Minibinder substitutions against an Avibacterium inhibitor of g-type lysozyme

The surface that the binder covered on the Avibacterium inhibitor of g-type lysozyme comprised a few strands, neighbouring loops with aromatic and acidic side chains, and a short helix bearing arginines. All complexes here were modelled, and the binding outcomes were predicted from them rather than measured.

Target sequence: MKRLMLPLLGLGALFTLAGCAESSSKTENVPQVVIENQGFIQHYKGKIVGYDFKSYHFKANAGQVVTLTLKTTGDAEAFLFDREGYIYGEPYVLPLSGDHEVRVAQPRNSARKGKSASYELEIKVE

Starting binder, 93 residues: QEEESIEYDPNISEEEIKKMSIKELKILLRKAWDYGDDDLGEIVLKVLKEKEGISEKKFKILFMVFKILRPDPENDPPLPSSSDIKMFKKFLQ

Predicted complex (target, then binder):
Amino acid sequence: MKRLMLPLLGLGALFTLAGCAESSSKTENVPQVVIENQGFIQHYKGKIVGYDFKSYHFKANAGQVVTLTLKTTGDAEAFLFDREGYIYGEPYVLPLSGDHEVRVAQPRNSARKGKSASYELEIKVE
Amino acid sequence: QEEESIEYDPNISEEEIKKMSIKELKILLRKAWDYGDDDLGEIVLKVLKEKEGISEKKFKILFMVFKILRPDPENDPPLPSSSDIKMFKKFLQ
Repeated sequence: MKRLMLPLLGLGALFTLAGCAESSSKTENVPQVVIENQGFIQHYKGKIVGYDFKSYHFKANAGQVVTLTLKTTGDAEAFLFDREGYIYGEPYVLPLSGDHEVRVAQPRNSARKGKSASYELEIKVE
Repeated sequence: QEEESIEYDPNISEEEIKKMSIKELKILLRKAWDYGDDDLGEIVLKVLKEKEGISEKKFKILFMVFKILRPDPENDPPLPSSSDIKMFKKFLQ
């Protein structure tokens, strides 16, 4: 009756078709299904040149713990923007709830030489 | 104030660095920063850590800012927190 008659006949399969019959919709595994008050992991790839940088935003609550992992072909580094006392590689306890920003950029010496770096970033919030 | 008498010497020995006053060390640290000499900057900052009794955590933050702080702060954006940048700049005074 329900899905069976989805006969596409416009029944209120308000379910929106979470995709045809495959209810294991990707939405369950995509970063966007992560709830800010629960842990999650986000992955990004990018490339920067010179003094350019990339920004990545996530929502999380005060008291959650952030760990950044960056793999790079060059000198790229990842930082929590405007978070006092952040040290790369160490778990960082968020001091407030809301929007948080990760930046990927190059150290001054690499940036002024116009170097480029490709990277893979993992943002882990627990 | 413009410059002090300390010249930038990338080959200065650690023994010579250890004999410098705190004022001289801070001038050398600024010059190492200007030249992008992270190796010298780390050595100088470690000697300052010993002489001023700086914690390991504060040392790590100062060295992180040293490496990443841009030479022109008007260029958007500051990468470390403004608080850590302020601490680093005060430390250099």

The binder met this surface mainly through its fourth helix and the long loop after it, flanked by the end of its second helix and the start of its fifth. Each trial made two substitutions in the running best, initially the starting binder, and was compared with it. Because they came in pairs, neither substitution could take sole credit or blame.

Trial 1. I61V+P77G. Binder Ile61, in the fourth helix, rested against target Gly85 and Ile87, and Pro77, in the long loop, against target Phe53. By the model, the variant was about as likely to bind as before, and it was not kept. Val61 held both contacts, while Gly77 had no lasting partner, suggesting that the proline's contact was dispensable.

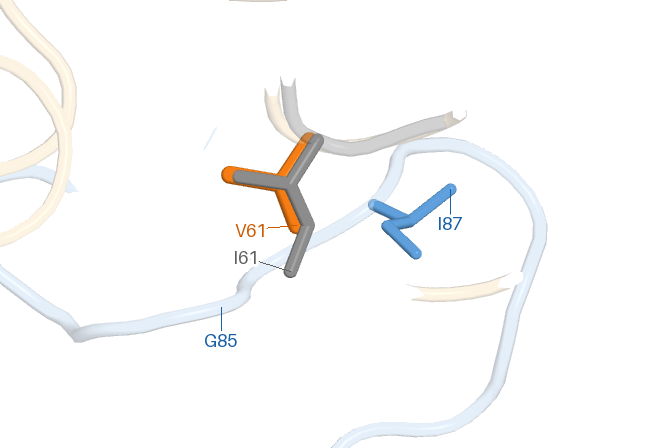
I61V beside target Gly85 and Ile87, with the old side chain gray, the new one orange and target residues blue. Only one of the repeated predictions is pictured each time, with dashes for its possible hydrogen bonds; some don't hold up in repeat predictions, and the text doesn't count them.

Trial 2. I61L+D76Y. Binder Ile61 lay against target Gly85 and Ile87, while loop residue Asp76 had no consistent partner. The model rated this variant more likely to bind, and it became the running best. Leu61 kept the same neighbours and Tyr76 settled against target Tyr51. The added aromatic contact may have helped, even though binder Arg70 lost its hydrogen bond to the Tyr51 backbone.

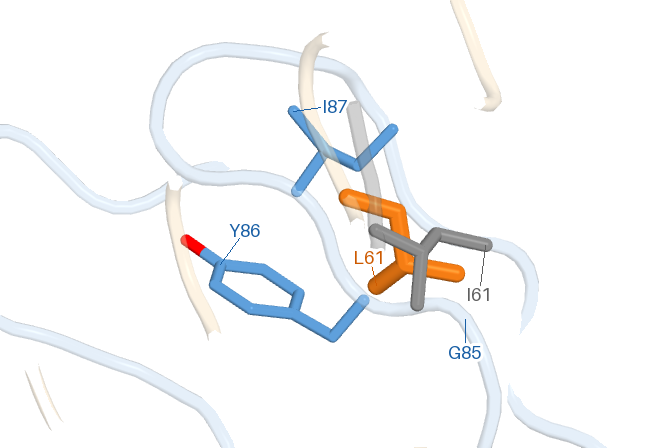
I61L with target Gly85, Tyr86 and Ile87.

Trial 3. L61F+S81A. Binder Leu61 contacted target Gly85 and Ile87, and loop residue Ser81 met target Asp82. Binding became less likely in the model. Ala81 stayed by Asp82, but Phe61 touched only Gly85, and binder Ser83 and Asp84 let go of the target's Glu84–Gly85 stretch. The rigid ring may have fitted this loop less well than leucine.

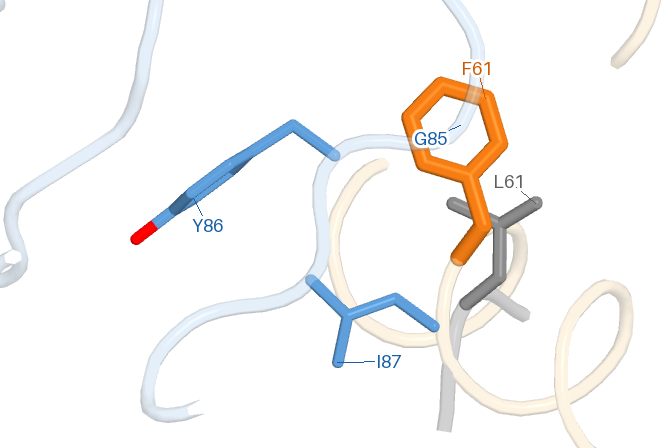
L61F with target Gly85, Tyr86 and Ile87.

Trial 4. P71S+P78A. In the binder's long loop, Pro71 grazed target Tyr51 and Arg108, and the Pro78 backbone hydrogen-bonded to target Arg103. The variant was predicted to be less likely to bind. Ser71 only brushed Arg108, and Ala78 lost the hydrogen bond, merely skimming target Phe81. Prolines restrict the backbone, so removing both probably loosened the loop.

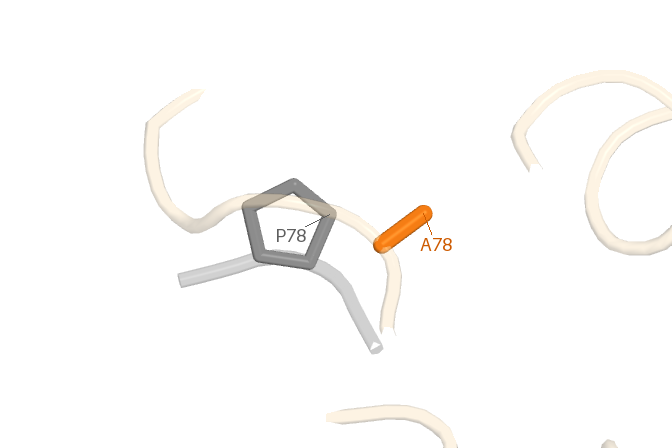
P78A, with the old binder laid onto the new pose and no target residue near enough to draw.

Trial 5. L79V+S81K. Binder loop residues Leu79 and Ser81 lay against target Phe79 and Asp82, respectively. By the model, this pair left the design less likely to bind. Val79 reached target Phe53, Phe79 and Arg103, while Lys81 met target Phe81 instead of pairing with Asp82. These contacts did not explain the decline.

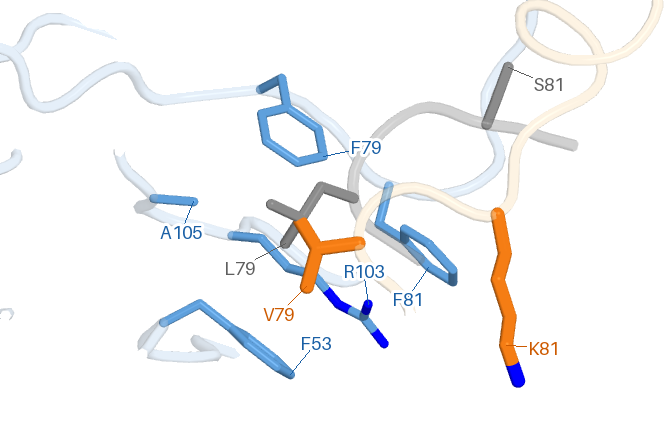
S81K and L79V near target Phe53, Phe79, Phe81 and Arg103, with the old binder laid onto the new pose.

Trial 6. R70I+D84Y. Binder Arg70, in the long loop, lay against target Tyr51 and hydrogen-bonded to the backbone of target Gln106. Binder Asp84, in the fifth helix, touched target Glu84 and bonded to the backbone of target Gly85. The model found binding far less likely. The pose shifted, and Ile70 only grazed target Arg108, although Tyr84 bonded to the target backbone from Arg83 to Tyr86. Isoleucine lacks arginine's reach and polar tip, which may have cost the loop an anchor.

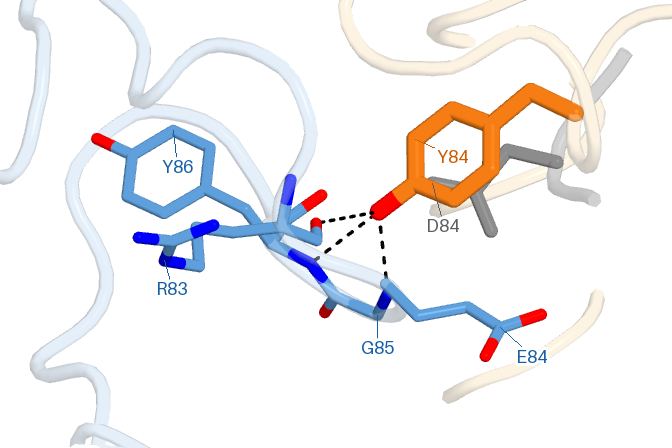
D84Y with target Arg83, Glu84, Gly85 and Tyr86.

Trial 7. D38Q+P77L. Binder Asp38, in the third helix, brushed target Asn109, and Pro77 rested on target Phe53. The result was far less likely to bind, by the model. Gln38 made only glancing contacts and Leu77 none that lasted, while binder Trp33 and Tyr76 stopped resting on target Arg108 and Tyr51. Glycine had been tolerated at 77, so leucine's bulk or the lost charge at 38 seemed a likelier cause than the missing Phe53 contact.

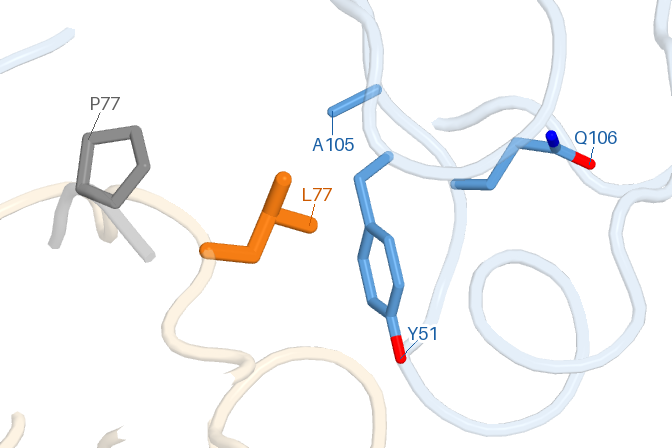
P77L near target Tyr51, Ala105 and Gln106, with the old binder laid onto the new pose.

Trial 8. K60R+L79A. Binder Lys60, in the fourth helix, lay along target Ile87 and formed a salt bridge with target Glu90; Leu79 touched target Phe79. The modelled likelihood of binding fell. Both new residues kept the same partners, leaving no clear explanation, though alanine offers much less hydrophobic surface than leucine.

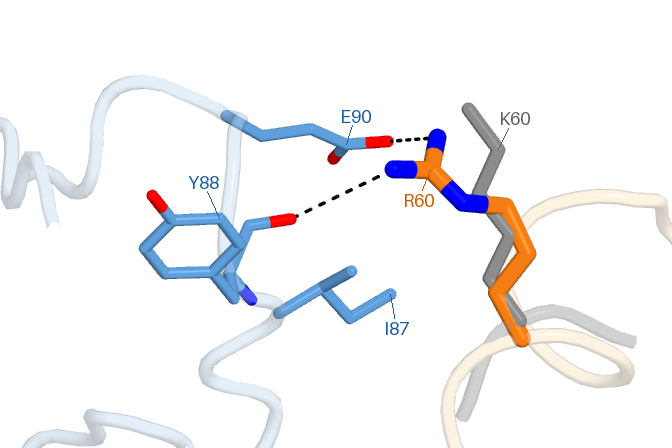
K60R with target Ile87, Tyr88 and Glu90.

Trial 9. L69F+L79P. In the binder's long loop, Leu69 skimmed target Arg108 and Leu79 contacted target Phe79. This design was far less likely to bind in the model. Phe69 still only skimmed Arg108, and Pro79 left Phe79 for a slight touch on target Phe81. Binder Trp33 and Tyr35 also lost contacts with the target helix. Proline may have bent the loop away, or the larger ring may have disturbed its base.

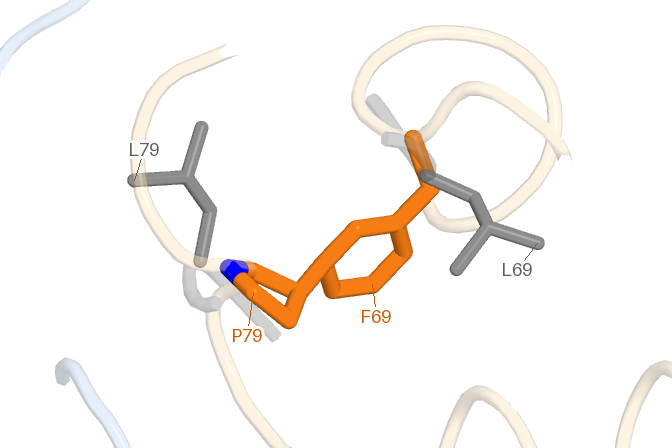
L79P and L69F, with the old binder laid onto the new pose and no target residue close enough to show.

Trial 10. G36A+M64Q. Binder Gly36, just after the second helix, hydrogen-bonded through its backbone to target Asn109, while Met64, in the fourth helix, lightly touched target Tyr86. By the model, binding was more likely, making this the running best. Ala36 kept the bond and nestled against target Asn109 and Arg112. Gln64 lay against target Phe79 and bonded to the backbone of target Tyr86 and Tyr88. The methyl group plausibly filled a small gap, while the amide satisfied backbone groups that methionine could not.

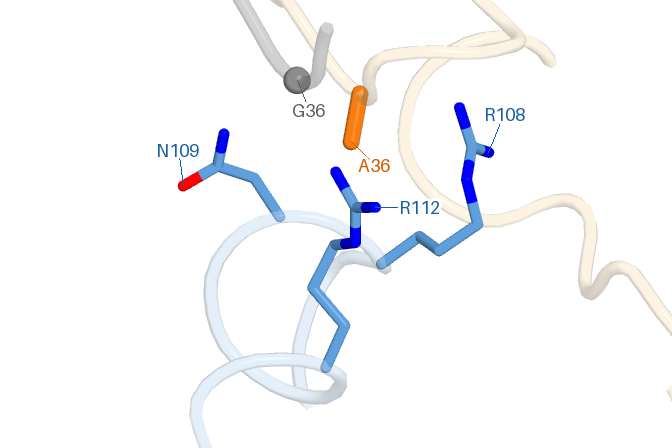
G36A with target Arg108, Asn109 and Arg112.

Trial 11. Q64R+P71T. Binder Gln64 touched target Phe79 and bonded to the backbone of target Tyr86 and Tyr88, and Pro71 rested on target Arg108. The predicted chance of binding dropped sharply. Arg64 retained only the Phe79 contact, Thr71 just grazed Arg108, and binder Ala36 and Arg70 lost hydrogen bonds. Arginine's longer side chain only donates hydrogen bonds, and probably could not stand in for the amide.

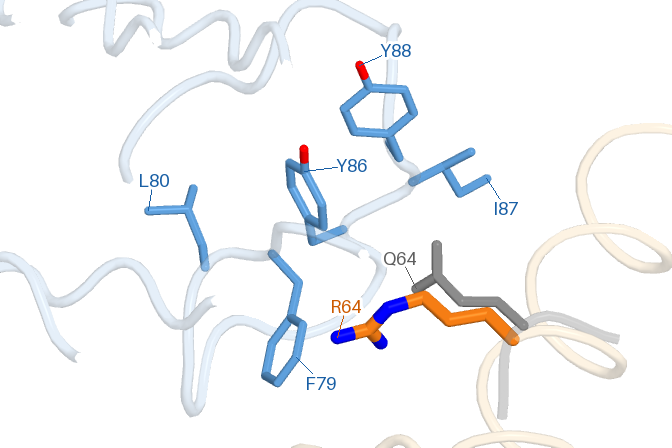
Q64R with target Phe79, Tyr86, Ile87 and Tyr88.

Trial 12. K67Y+Y76W. Binder Lys67, in the fourth helix, formed a salt bridge with target Glu77 and a backbone-to-backbone hydrogen bond with target Arg108; Tyr76 lay against target Tyr51. The model judged the variant less likely to bind. Tyr67 kept the backbone bond and met target Pro107, but Trp76 found no stable partner. The new contact apparently did not make up for the lost salt bridge and tyrosine pairing.

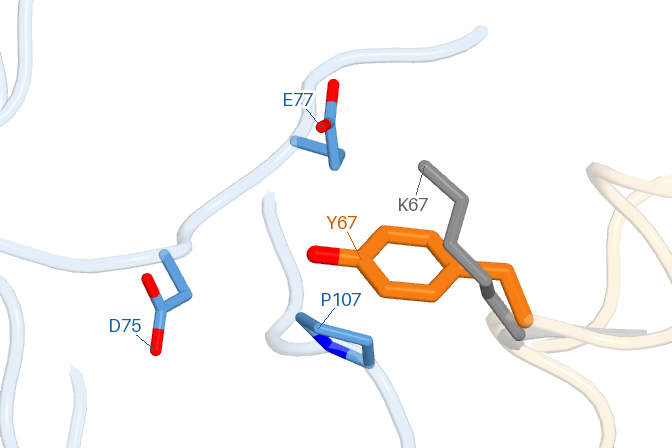
K67Y with target Asp75, Glu77 and Pro107.

Trial 13. K57R+P80V. Binder Lys57, in the fourth helix, lay along target Ile87, while loop residue Pro80 made no persistent contact. This variant was more likely to bind, by the model, and became the running best. Arg57 stayed on Ile87, adding a hydrogen bond to the target Gly85 backbone and a salt bridge with target Glu90. Val80 only brushed target Phe79 and Asp82. Arginine's broad, charged tip, able to serve both partners, was the more visible explanation.

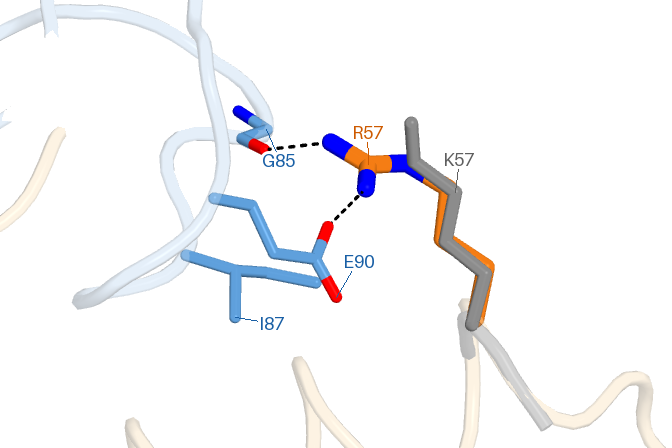
K57R with target Gly85, Ile87 and Glu90.

Trial 14. L61W+K67L. Binder Leu61 sat against target Gly85 and Ile87, and Lys67 paired with target Glu77 and the backbone of target Arg108. Binding was predicted to be far less likely. Trp61 kept both neighbours and Leu67 the backbone bond, but the salt bridge went, and binder Gln64 came off target Phe79. Extra bulk and lost charge may together have unseated the helix.

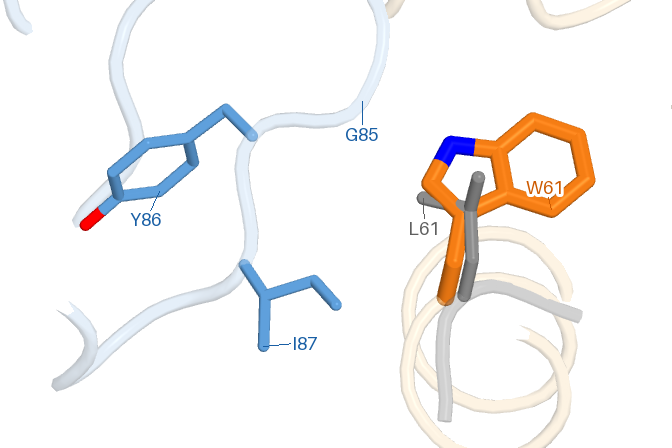
L61W with target Gly85, Tyr86 and Ile87.

Trial 15. I68P+R70S. Binder Ile68, late in the fourth helix, rested on target Phe79, and Arg70 engaged target Tyr51 and Gln106. The model made this design far less likely to bind. Both replacements managed only faint contacts, and binder Trp33, Tyr35 and Ala36 lost part of their hold on the target helix. Proline probably distorted the helix end, and serine was too short to replace arginine.

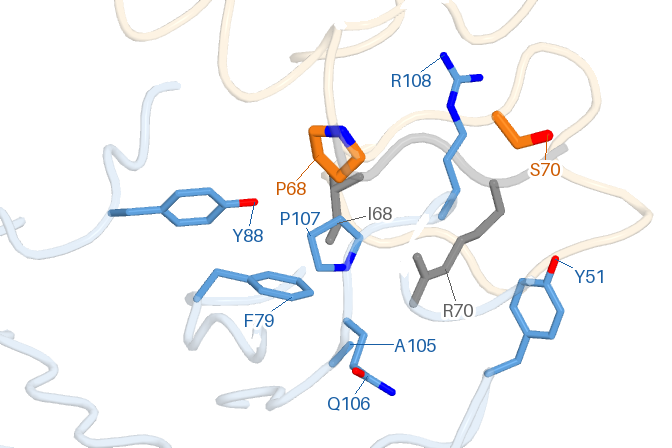
I68P and R70S with target Tyr51, Phe79, Gln106 and Arg108.

Trial 16. D34I+A36L. Binder Asp34, in the second helix, skimmed target Arg108 and Arg112, while Ala36 fitted against target Asn109 and Arg112. By the model, the pair made binding less likely. Ile34 only brushed Arg108. Leu36 added contact with Arg108, but binder Tyr35 lost its backbone bond to Arg112. Leucine may have crowded the site, and removing an acid near the arginines may also have hurt.

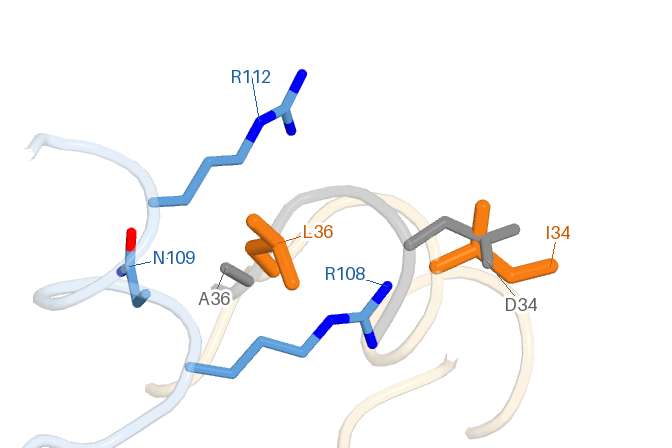
A36L and D34I with target Arg108, Asn109 and Arg112.

Trial 17. K60D+D84K. Binder Lys60 touched target Ile87 and paired with target Glu90, and binder Asp84 engaged target Glu84 and Gly85. With both charges reversed, binding was far less likely in the model. Asp60 placed a negative charge beside Glu90, Lys84 only skimmed the target loop, and binder Gln64 lost its hydrogen bonds and Phe79 contact. Repulsion from Glu90 plausibly pushed the helix away.

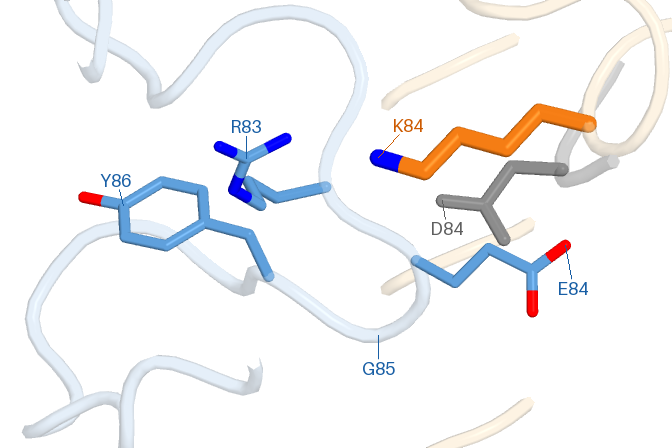
D84K with target Arg83, Glu84, Gly85 and Tyr86.

Trial 18. D38E+L61F. Binder Asp38 grazed target Pro107 and Asn109, and Leu61 lay against target Gly85 and Ile87. The variant came out less likely to bind, by the model. Glu38 met Asn109 more fully and Phe61 kept both neighbours, but binder Lys60 lost its salt bridge with target Glu90. As in trial 3, the ring may have disturbed the surrounding fit.

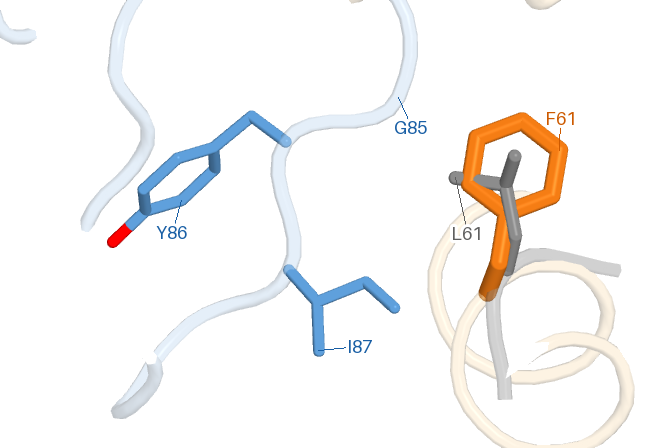
L61F with target Gly85, Tyr86 and Ile87.

Trial 19. R57L+P77W. Binder Arg57 engaged target Gly85, Ile87 and Glu90, and Pro77 rested on target Phe53. The model gave a lower likelihood of binding. Leu57 touched Ile87 and Glu90 but could form neither the hydrogen bond nor the salt bridge, which probably mattered. Trp77 only brushed target Arg103.

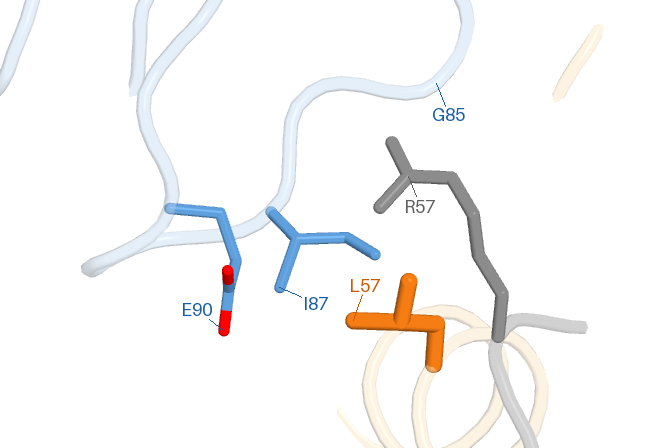
R57L with target Gly85, Ile87 and Glu90.

The overall best came from trial 13 and carried G36A+K57R+L61I's reverse, I61L, together with M64Q+D76Y+P80V. By the model, it was far more likely to bind than the starting binder, and its interface was predicted with confidence.

Final binder: QEEESIEYDPNISEEEIKKMSIKELKILLRKAWDYADDDLGEIVLKVLKEKEGISERKFKLLFQVFKILRPDPENYPPLVSSSDIKMFKKFLQ

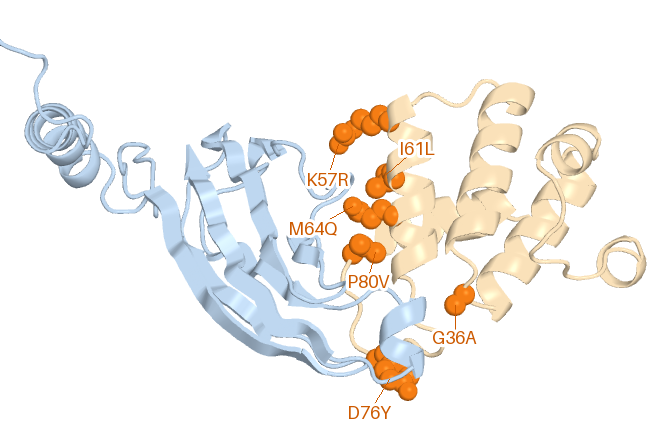
The final complex, with the target pale blue, the binder pale orange and side chains that differ from the start as orange spheres.

As far as paired substitutions could show, the predictions favored a fourth helix with positive side chains facing the target's acids: Arg57 and Lys60 at target Glu90, and Lys67 at target Glu77. Between them, they favored a medium aliphatic residue at binder position 61 against target Gly85 and Ile87, a glutamine at 64 bonding to the backbone of target Tyr86 and Tyr88, and Ile68 against target Phe79.

In the binder's long loop, they favored Arg70 and Tyr76 at target Tyr51, Leu79 across target Phe53 and Phe79, and prolines at 71 and 78. On the flanks, they favored the small Ala36 beside target Asn109 and Arg112, backbone bonds from binder Trp33 and Tyr35 to the target helix, and binder Asp84 at the target Gly85 backbone. They disfavored designs with aromatic rings at binder position 61, large hydrophobic side chains at 36 or 77, an acid at 60, uncharged residues at 57, 67 or 70, or proline at 68 or 79.